Target sequence, rubrerythrin from Anaerocolumna: MDFQQSRTYVNLQDAFEGELISGGKYQIYGIRAREEGYIQIGNVYDIISHWELQHAIIWLRLLNGGTLPTTLENLVSSAQSESVDGNTTYREYARVAREEGFDAIAALFDGVANIELNHDLIFQDFAEDIVNNEVFCKPNEVLWICINCGNIMGGLCAPEICPICGFPQGYYQLYDTMF

Starting sequence, a 71-residue minibinder with three helices: SARARYLAGLSPAKLRRYAQRLQYAQEGQEVASGAIADLRRTSPPGDRLAQEIIEALQKIIDELFRLAQFQ

Folding the sequences together gives this model.
């Protein structure tokens, strides 16, 4: 039996999605519990939500042949999902809400849709950076900040090792000087 | 400025996406602001649901503003 055509493969997909739905709900229920003064109950919801995420990771690794999908694969699929939601799914929800007289809810759907189109484009930019080897090197000199210690270095590329704290290149990102 | 140097290094595709992000953010802010104004005009004082929706719309505006600032 080919694994990808099996009922077990479908069940793993459903389990993966079910864990994510439950985990997300539990974070919200924890918020409500704390609003009502039930701090321990709220904390327990967060712990159980974290355990649900660990289960989802098991299912996704099994679906993907033992590993999580690569960051490039995830960026591409995330951009596509955000594009569908922002261009189509939430726009249709807004249209229906307006037809039914729920104009304020329609505005919420449209607002979220525009947020998701921003996420789509951000994911596409990062995917392009990975493909072009431009995550840690840029075409022009820029300022790089180590997010572990705050060291700032100028250059085409971020340092391979932070000279202050010893953390690897992956902890550098572009420095924002707006502050 | 660091922002000007960053923008000068963008490929044509990245520049187009940057411009699109600013446009989506502006359009989203305009729709949400209009909806807030309409709710304030039409809702009785103390309408809890209307106030919840106004607060959610304001959070969307704030998020779109942050997204316009990203990279």
């Amino acid at each position: 039996m080919d694994f990808q055509q099996s009922r077990t493969y479908v069940n793993l997909q459903d389990a993966f999605e079910g864990e994510l739905i439950s985990g997300g709900k539990y974070q919200i229920y924890g918020i409500r519990a704390r609003e009502e003064g039930y701090i321990q109950i709220g904390n327990v919801y967060d712990i159980i939500s974290h355990w649900e995420l660990q289960h989802a990771i098991i299912w996704l690794r099994l679906l993907n042949g033992g590993t999580l999908p690569t960051t490039l694969e995830n960026l591409v699929s995330s951009a596509q999902s955000e594009s569908v939601d922002g261009n189509t799914t939430y726009r249709e929800y807004a249209r229906v809400a307006r037809e039914e007289g729920f104009d304020a809810i329609a505005a919420l759907f449209d607002g979220v849709a525009n947020i998701e189109l921003n996420h789509d484009l951000i994911f596409q930019d990062f995917a392009e950076d990975i493909v072009n080897n431009e995550v840690f090197c840029k075409p022009n000199e820029v300022l790089w900040i180590c997010i572990n210690c705050g060291n700032i270095m100028g250059g085409l590329c971020a340092p391979e090792i932070c000279p202050i704290c010893g953390f690897p290149q992956g902890y550098y990102q572009l420095y924002d000087t707006m502050f | 400025s660091a922002r000007a140097r960053y923008l000068a290094g963008l490929s044509p595709a990245k520049l187009r996406r940057y411009a699109q992000r600013l446009q989506y953010a502006q359009e989203g802010q305009e729709v949400a602001s209009g909806a807030i104004a309409d709710l304030r005009r039409t809702s009785p004082p103390g309408d809890r649901l209307a106030q919840e929706i106004i607060e959610a719309l304001q959070k969307i505006i704030d998020e779109l503003f942050r997204l316009a600032q990203f990279q």

The site ran along a target helix, from a hydrophobic stretch (A104, A107, L108, G111, I115) past N118, L121 and I122 to an acidic patch (D125, E128, D129). Binder helices 2 and 3 covered this surface, while helix 1 lay near target N140 and L174. All structures and binding outcomes here were computed, and none was measured. Each round mutated the reference, meaning the best design up to then.

## Round 1

Y6F, K14R and L67A sent computed binding sharply down. Binder Y6 had rested on target L174, K14 had paired with D129, and L67 had covered I115, N118 and H119. Alanine probably left that last patch underfilled, but the variant could not be placed reliably and no mutation was isolated.

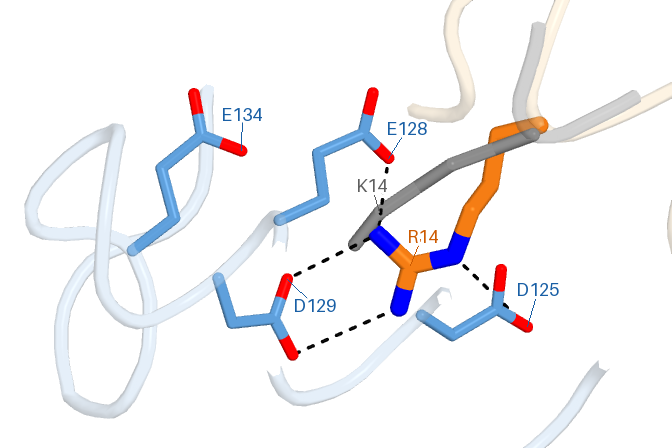
Binder K14R beside target D125, E128, D129 and E134, with the old side chain gray, the new one orange and target residues blue. Only one of the repeated predictions is pictured each time, with dashes for its possible hydrogen bonds; only those that persist from model to model count as bonds in the text.

## Round 2

With A2P, A25S and V31I, computed binding went up, and the variant became the reference. Binder I31 kept valine's contact with target A107 and also reached D110, plausibly through its extra carbon. P2 only grazed target L143 and T177, and S25 remained at the edge of target N118. The credit could not be divided among them.

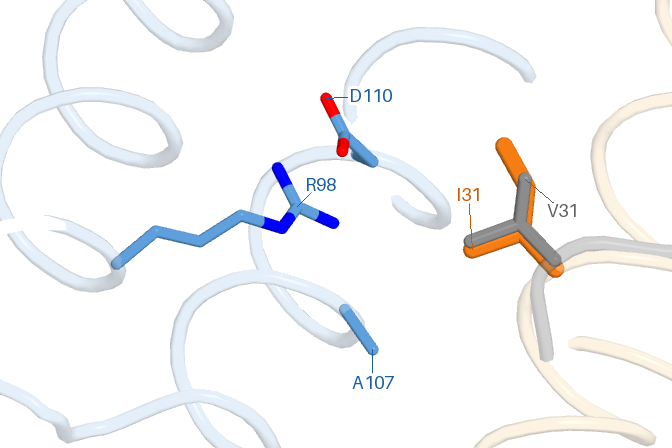
Binder V31I near target R98, A107 and D110.

## Round 3

A8H, G28D and F70Y brought computed binding far down, leaving no dependable model of the complex. Binder A8 and G28 had sat close to target N140 and N114, so larger side chains may have crowded them. F70 had lain against target I122 and F126, where a hydroxyl might be awkward to bury.

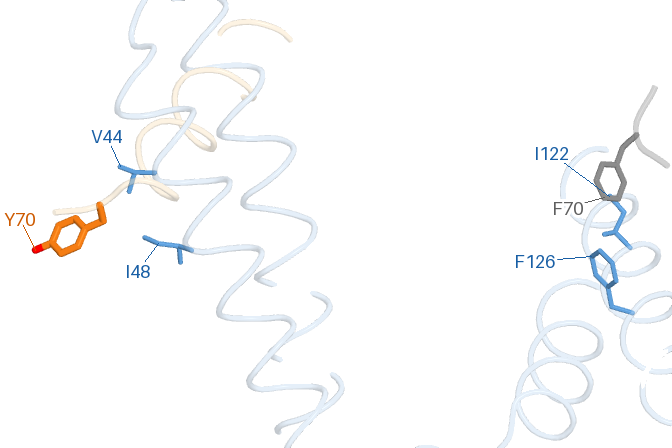
Binder F70Y, overlaid on the reference's pose, with target V44, I48, I122 and F126.

## Round 4

After R3Q, R17L and Q71I, computed binding went down steeply. Binder R17 had laid its chain along target L121 and Q124 and formed salt bridges with D125 and E128. Leucine met only D125, setting hydrocarbon against a carboxylate. This seemed the likeliest cost, since binder positions 3 and 71 had made only marginal contact.

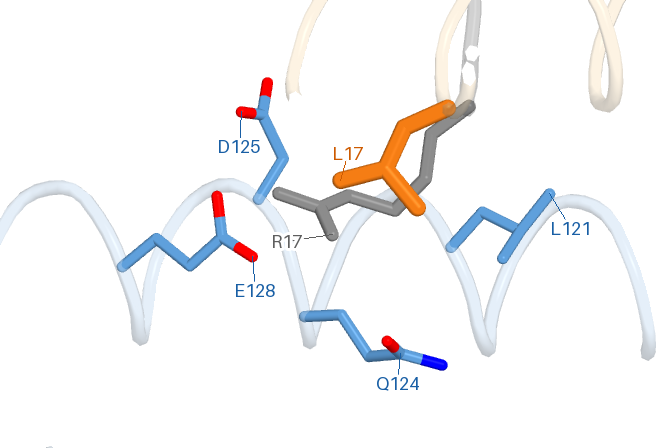
Binder R17L facing target L121, Q124, D125 and E128.

## Round 5

The mutations A8K, Y24I and E63F drove computed binding a long way down. Binder Y24 had spanned target L117 and L121 and made a backbone hydrogen bond to N114. The shorter isoleucine touched N114 and L117 but lost L121 and the bond. F63 stayed on target I115, while I31 left A107 and D110, suggesting that helix 2 sat less snugly.

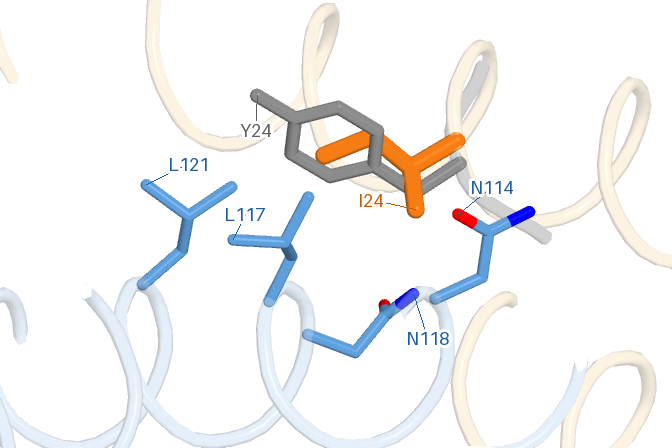
Binder Y24I with target N114, L117, N118 and L121.

## Round 6

Combining I31L, I60L and L64A took computed binding sharply down. Binder A64 no longer reached target N114 and I115, probably leaving a gap in the middle of the interface, and L31 lost target A107. L60 kept its neighbours and added target V112, which evidently did not compensate.

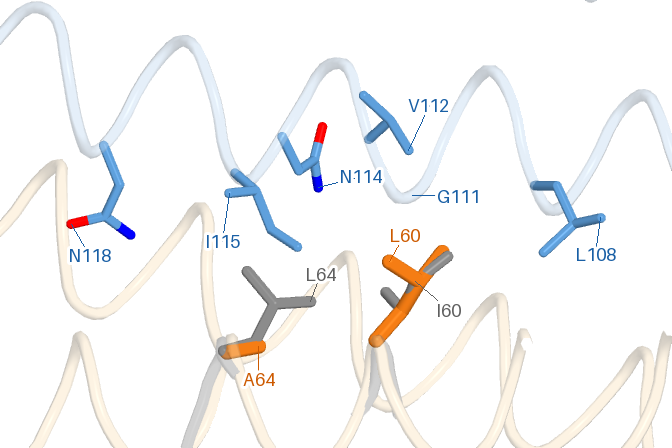
Binder I60L and L64A along target L108, G111, V112, N114, I115 and N118.

## Round 7

I53L and Q71P moved computed binding up, and both were carried forward. Binder P71 settled against target D176 and T177, where glutamine had only brushed the loop, so its rigid ring may have steadied the terminus. L53 kept target A104 but gave up L108, which binder A56 now touched. Either mutation could have been responsible.

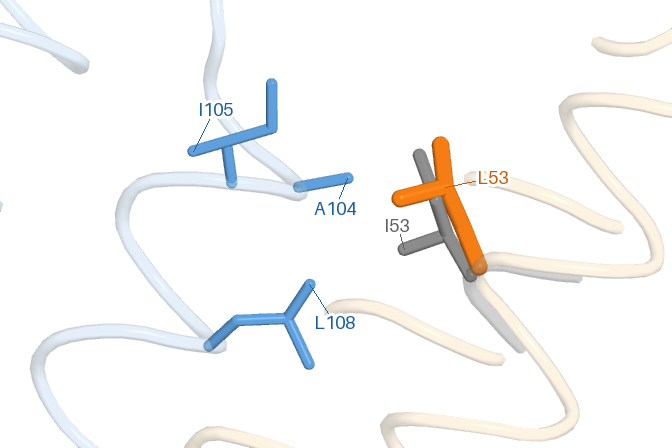
Binder I53L near target A104, I105 and L108.

## Round 8

With R3L, G9H and A56I, computed binding went far down. Binder H9 gained contacts with target N140 and V142 and a hydrogen bond to the E141 backbone. However, R3's salt bridge to target D176 disappeared, as did R5's backbone bond to N140. I56 stayed on target L108 while I60 lost I115, hinting that the added bulk displaced helix 3.

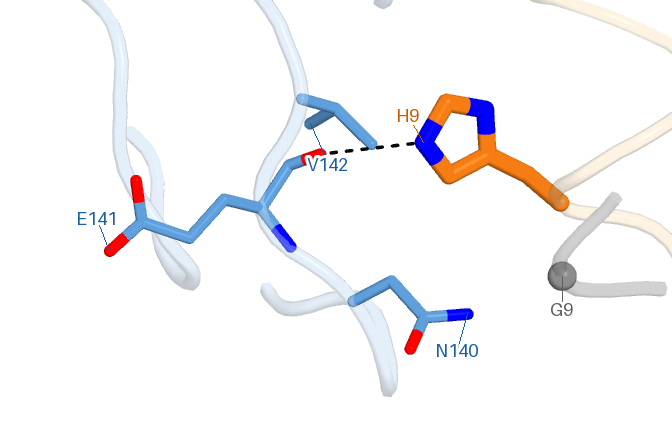
Binder G9H beside target N140, E141 and V142.

## Round 9

L15K, R16E and E30D left computed binding about level and were not kept. None of these positions held a lasting target contact before or after, which probably explained why even a charge reversal was tolerated.

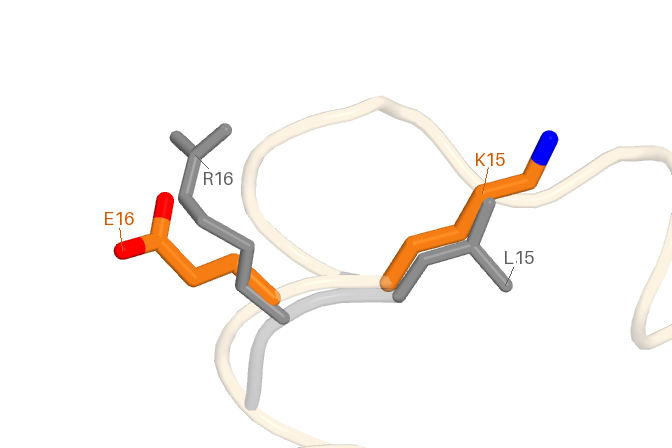
Binder L15K and R16E, with no target residue near enough to draw.

## Round 10

After R66K and F70R, computed binding was essentially unchanged, so the reference stood. Binder position 66 stayed off the target. R70 gave up phenylalanine's contacts with target I122, F126 and F179 and merely skimmed D176, suggesting that this aromatic packing was dispensable.

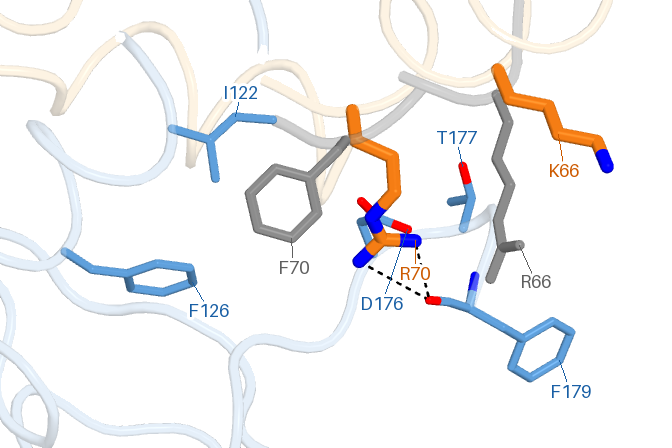
Binder F70R and R66K with target I122, F126, D176, T177 and F179.

## Round 11

Q29M, A56G and F70R sent computed binding up, giving a new reference. Neither M29 nor R70 held on to the target, and G56 drew back from target L108. Elsewhere, binder A8 replaced R5 in making a backbone hydrogen bond to target N140, and K14 gained contact with D125. The mutated residues' own contacts did not explain the gain.

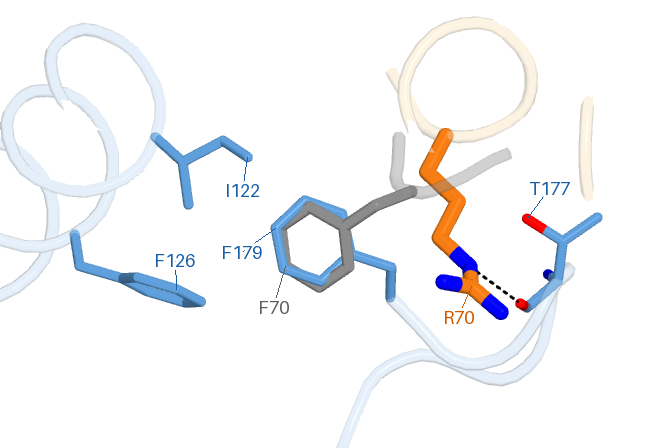
Binder F70R near target I122, F126, T177 and F179.

## Round 12

R5I, R17Y and R70Y pushed computed binding steeply down. Binder I5 gained packing on target V142 and L143, and Y70 on D176, T177 and M178. Y17 retained arginine's neighbours and hydrogen bonded to target E128, but a neutral ring could not form the salt bridges. The lost charge may have outweighed the added surface.

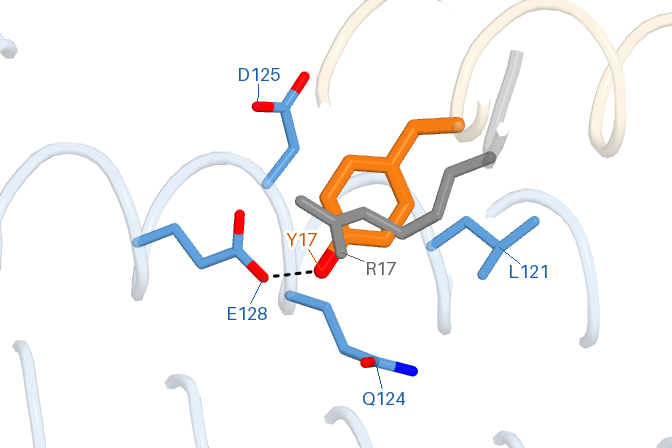
Binder R17Y against target L121, Q124, D125 and E128.

## Round 13

With E63Q and L67F, computed binding went down. Binder Q63 still touched target I115, and F67 extended beyond I115 and N118 to H119, I122, M178 and F179. Meanwhile, binder R21 lost its hydrogen bond to target N118. The larger ring may have disturbed that polar contact, though it was not tested alone.

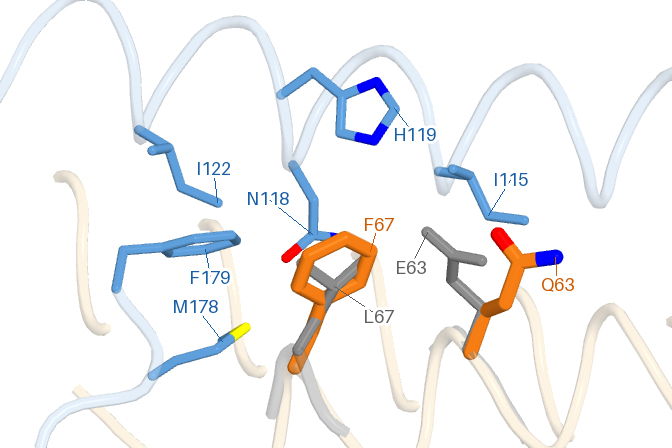
Binder L67F and E63Q among target I115, N118, H119, I122, M178 and F179.

## Round 14

A4E, L7I and Q23G took computed binding far down, and no reliable bound arrangement emerged. None of the original residues had a steady target contact, so the interface offered no explanation. Glycine and beta-branched isoleucine may have weakened the binder's helices or their packing.

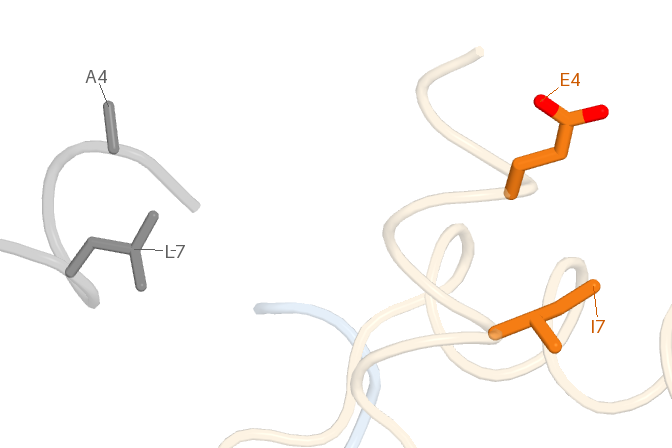
Binder L7I and A4E, overlaid on the reference's pose, with no target residue in drawing range.

## Round 15

Following R17Q, L64A and R70K, computed binding went down heavily. The variant could not be positioned with confidence. Glutamine lacked the charge that had paired binder R17 with target D125 and E128, and alanine lacked L64's reach toward target N114 and I115. Both losses plausibly contributed, echoing rounds 4 and 6.

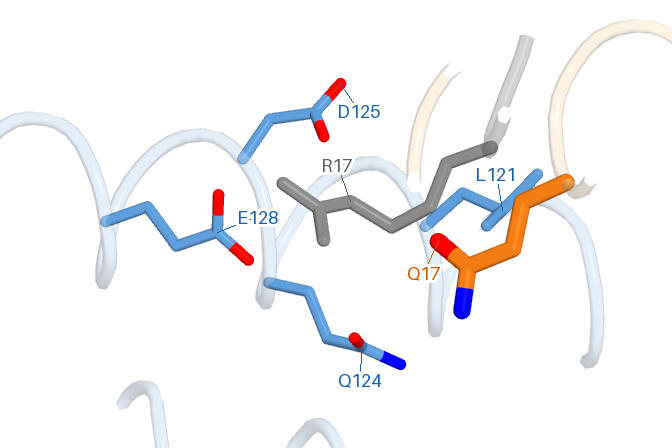
Binder R17Q with target L121, Q124, D125 and E128.

## Round 16

R3Q, K14G and R70V brought computed binding sharply down. The salt bridges from binder R3 to target D176 and from K14 to D129 both vanished, while V70 picked up target F179. Removing positive charge from beside these acids was a likely cause, and glycine may also have loosened helix 2.

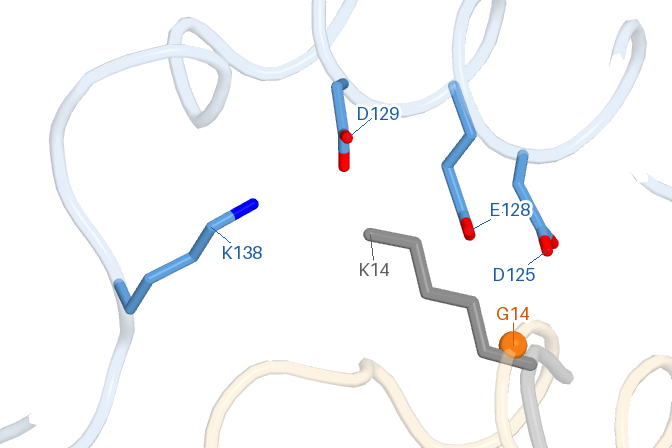
Binder K14G near target D125, E128, D129 and K138.

## Round 17

Y6R, I31Q and L53I moved computed binding down. Binder R6 kept target L174 and paired with D176, but R3 lost its own bridge to that acid. I53 regained target L108. Polar Q31 lost the packing on target A107 and D110, and Y24 let go of N114, so a looser helix 2 may have been the cost.

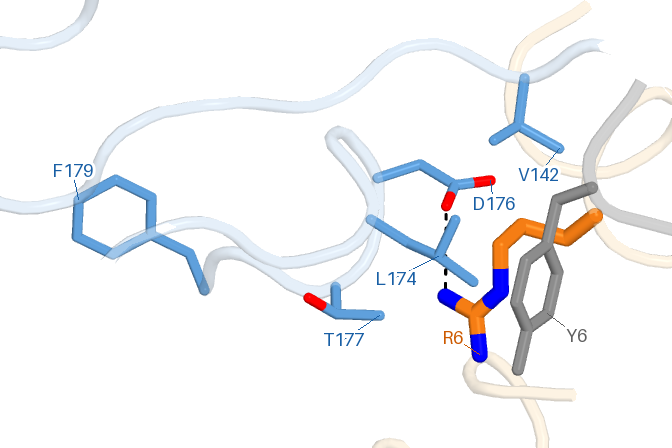
Binder Y6R beside target V142, L174, D176, T177 and F179.

## Round 18

With R17E, G28L and L67F, computed binding went far down, and the model gave no trustworthy placement. Binder E17 would have faced target D125 and E128 with a like charge, and L28 may have crowded target N114. L67F had also been part of the decline in round 13.

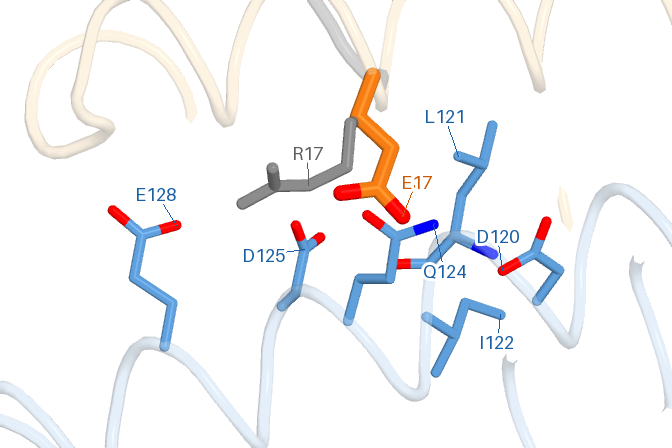
Binder R17E, overlaid on the reference's pose, with target D120, L121, I122, Q124, D125 and E128.

## What the predictions favored

The best design came from round 11, with computed binding far above that of the start. It carried A2P, A25S, Q29M, V31I, I53L, A56G, F70R and Q71P.

Final sequence: SPRARYLAGLSPAKLRRYAQRLQYSQEGMEIASGAIADLRRTSPPGDRLAQELIEGLQKIIDELFRLAQRP

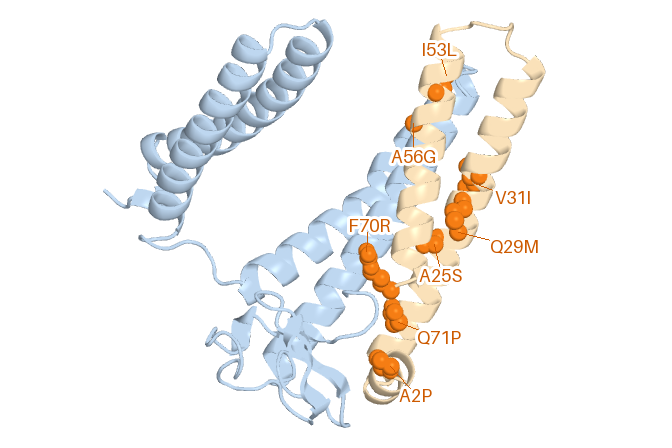
The final complex, with the target pale blue, the binder pale orange and side chains that differ from the start as orange spheres.

The predictions favored positive side chains opposite the target's acids: binder R17 at D125 and E128, K14 at D129, and R3 at D176. Every variant replacing R17 fared far worse, whether with leucine, tyrosine, glutamine or glutamate, although each carried other mutations too.

Along the target's hydrophobic stretch, they favored aliphatic side chains at binder I31, L53, I60, L64 and L67, alongside L39 and L57, which were never varied. Between these regions, binder Y24 lay across target N114, L117 and L121, while R21 and S25 hydrogen bonded to target N118.

Binder changes to avoid, judging from these combined mutations, were losing the positive charges at 3, 14 and 17, shrinking 24, 64 or 67, adding bulk at 8, 28, 56 or 67, and introducing glycine at 14 or 23. Extra contacts were no guarantee of better predicted binding, especially when an existing salt bridge or hydrogen bond was lost along the way.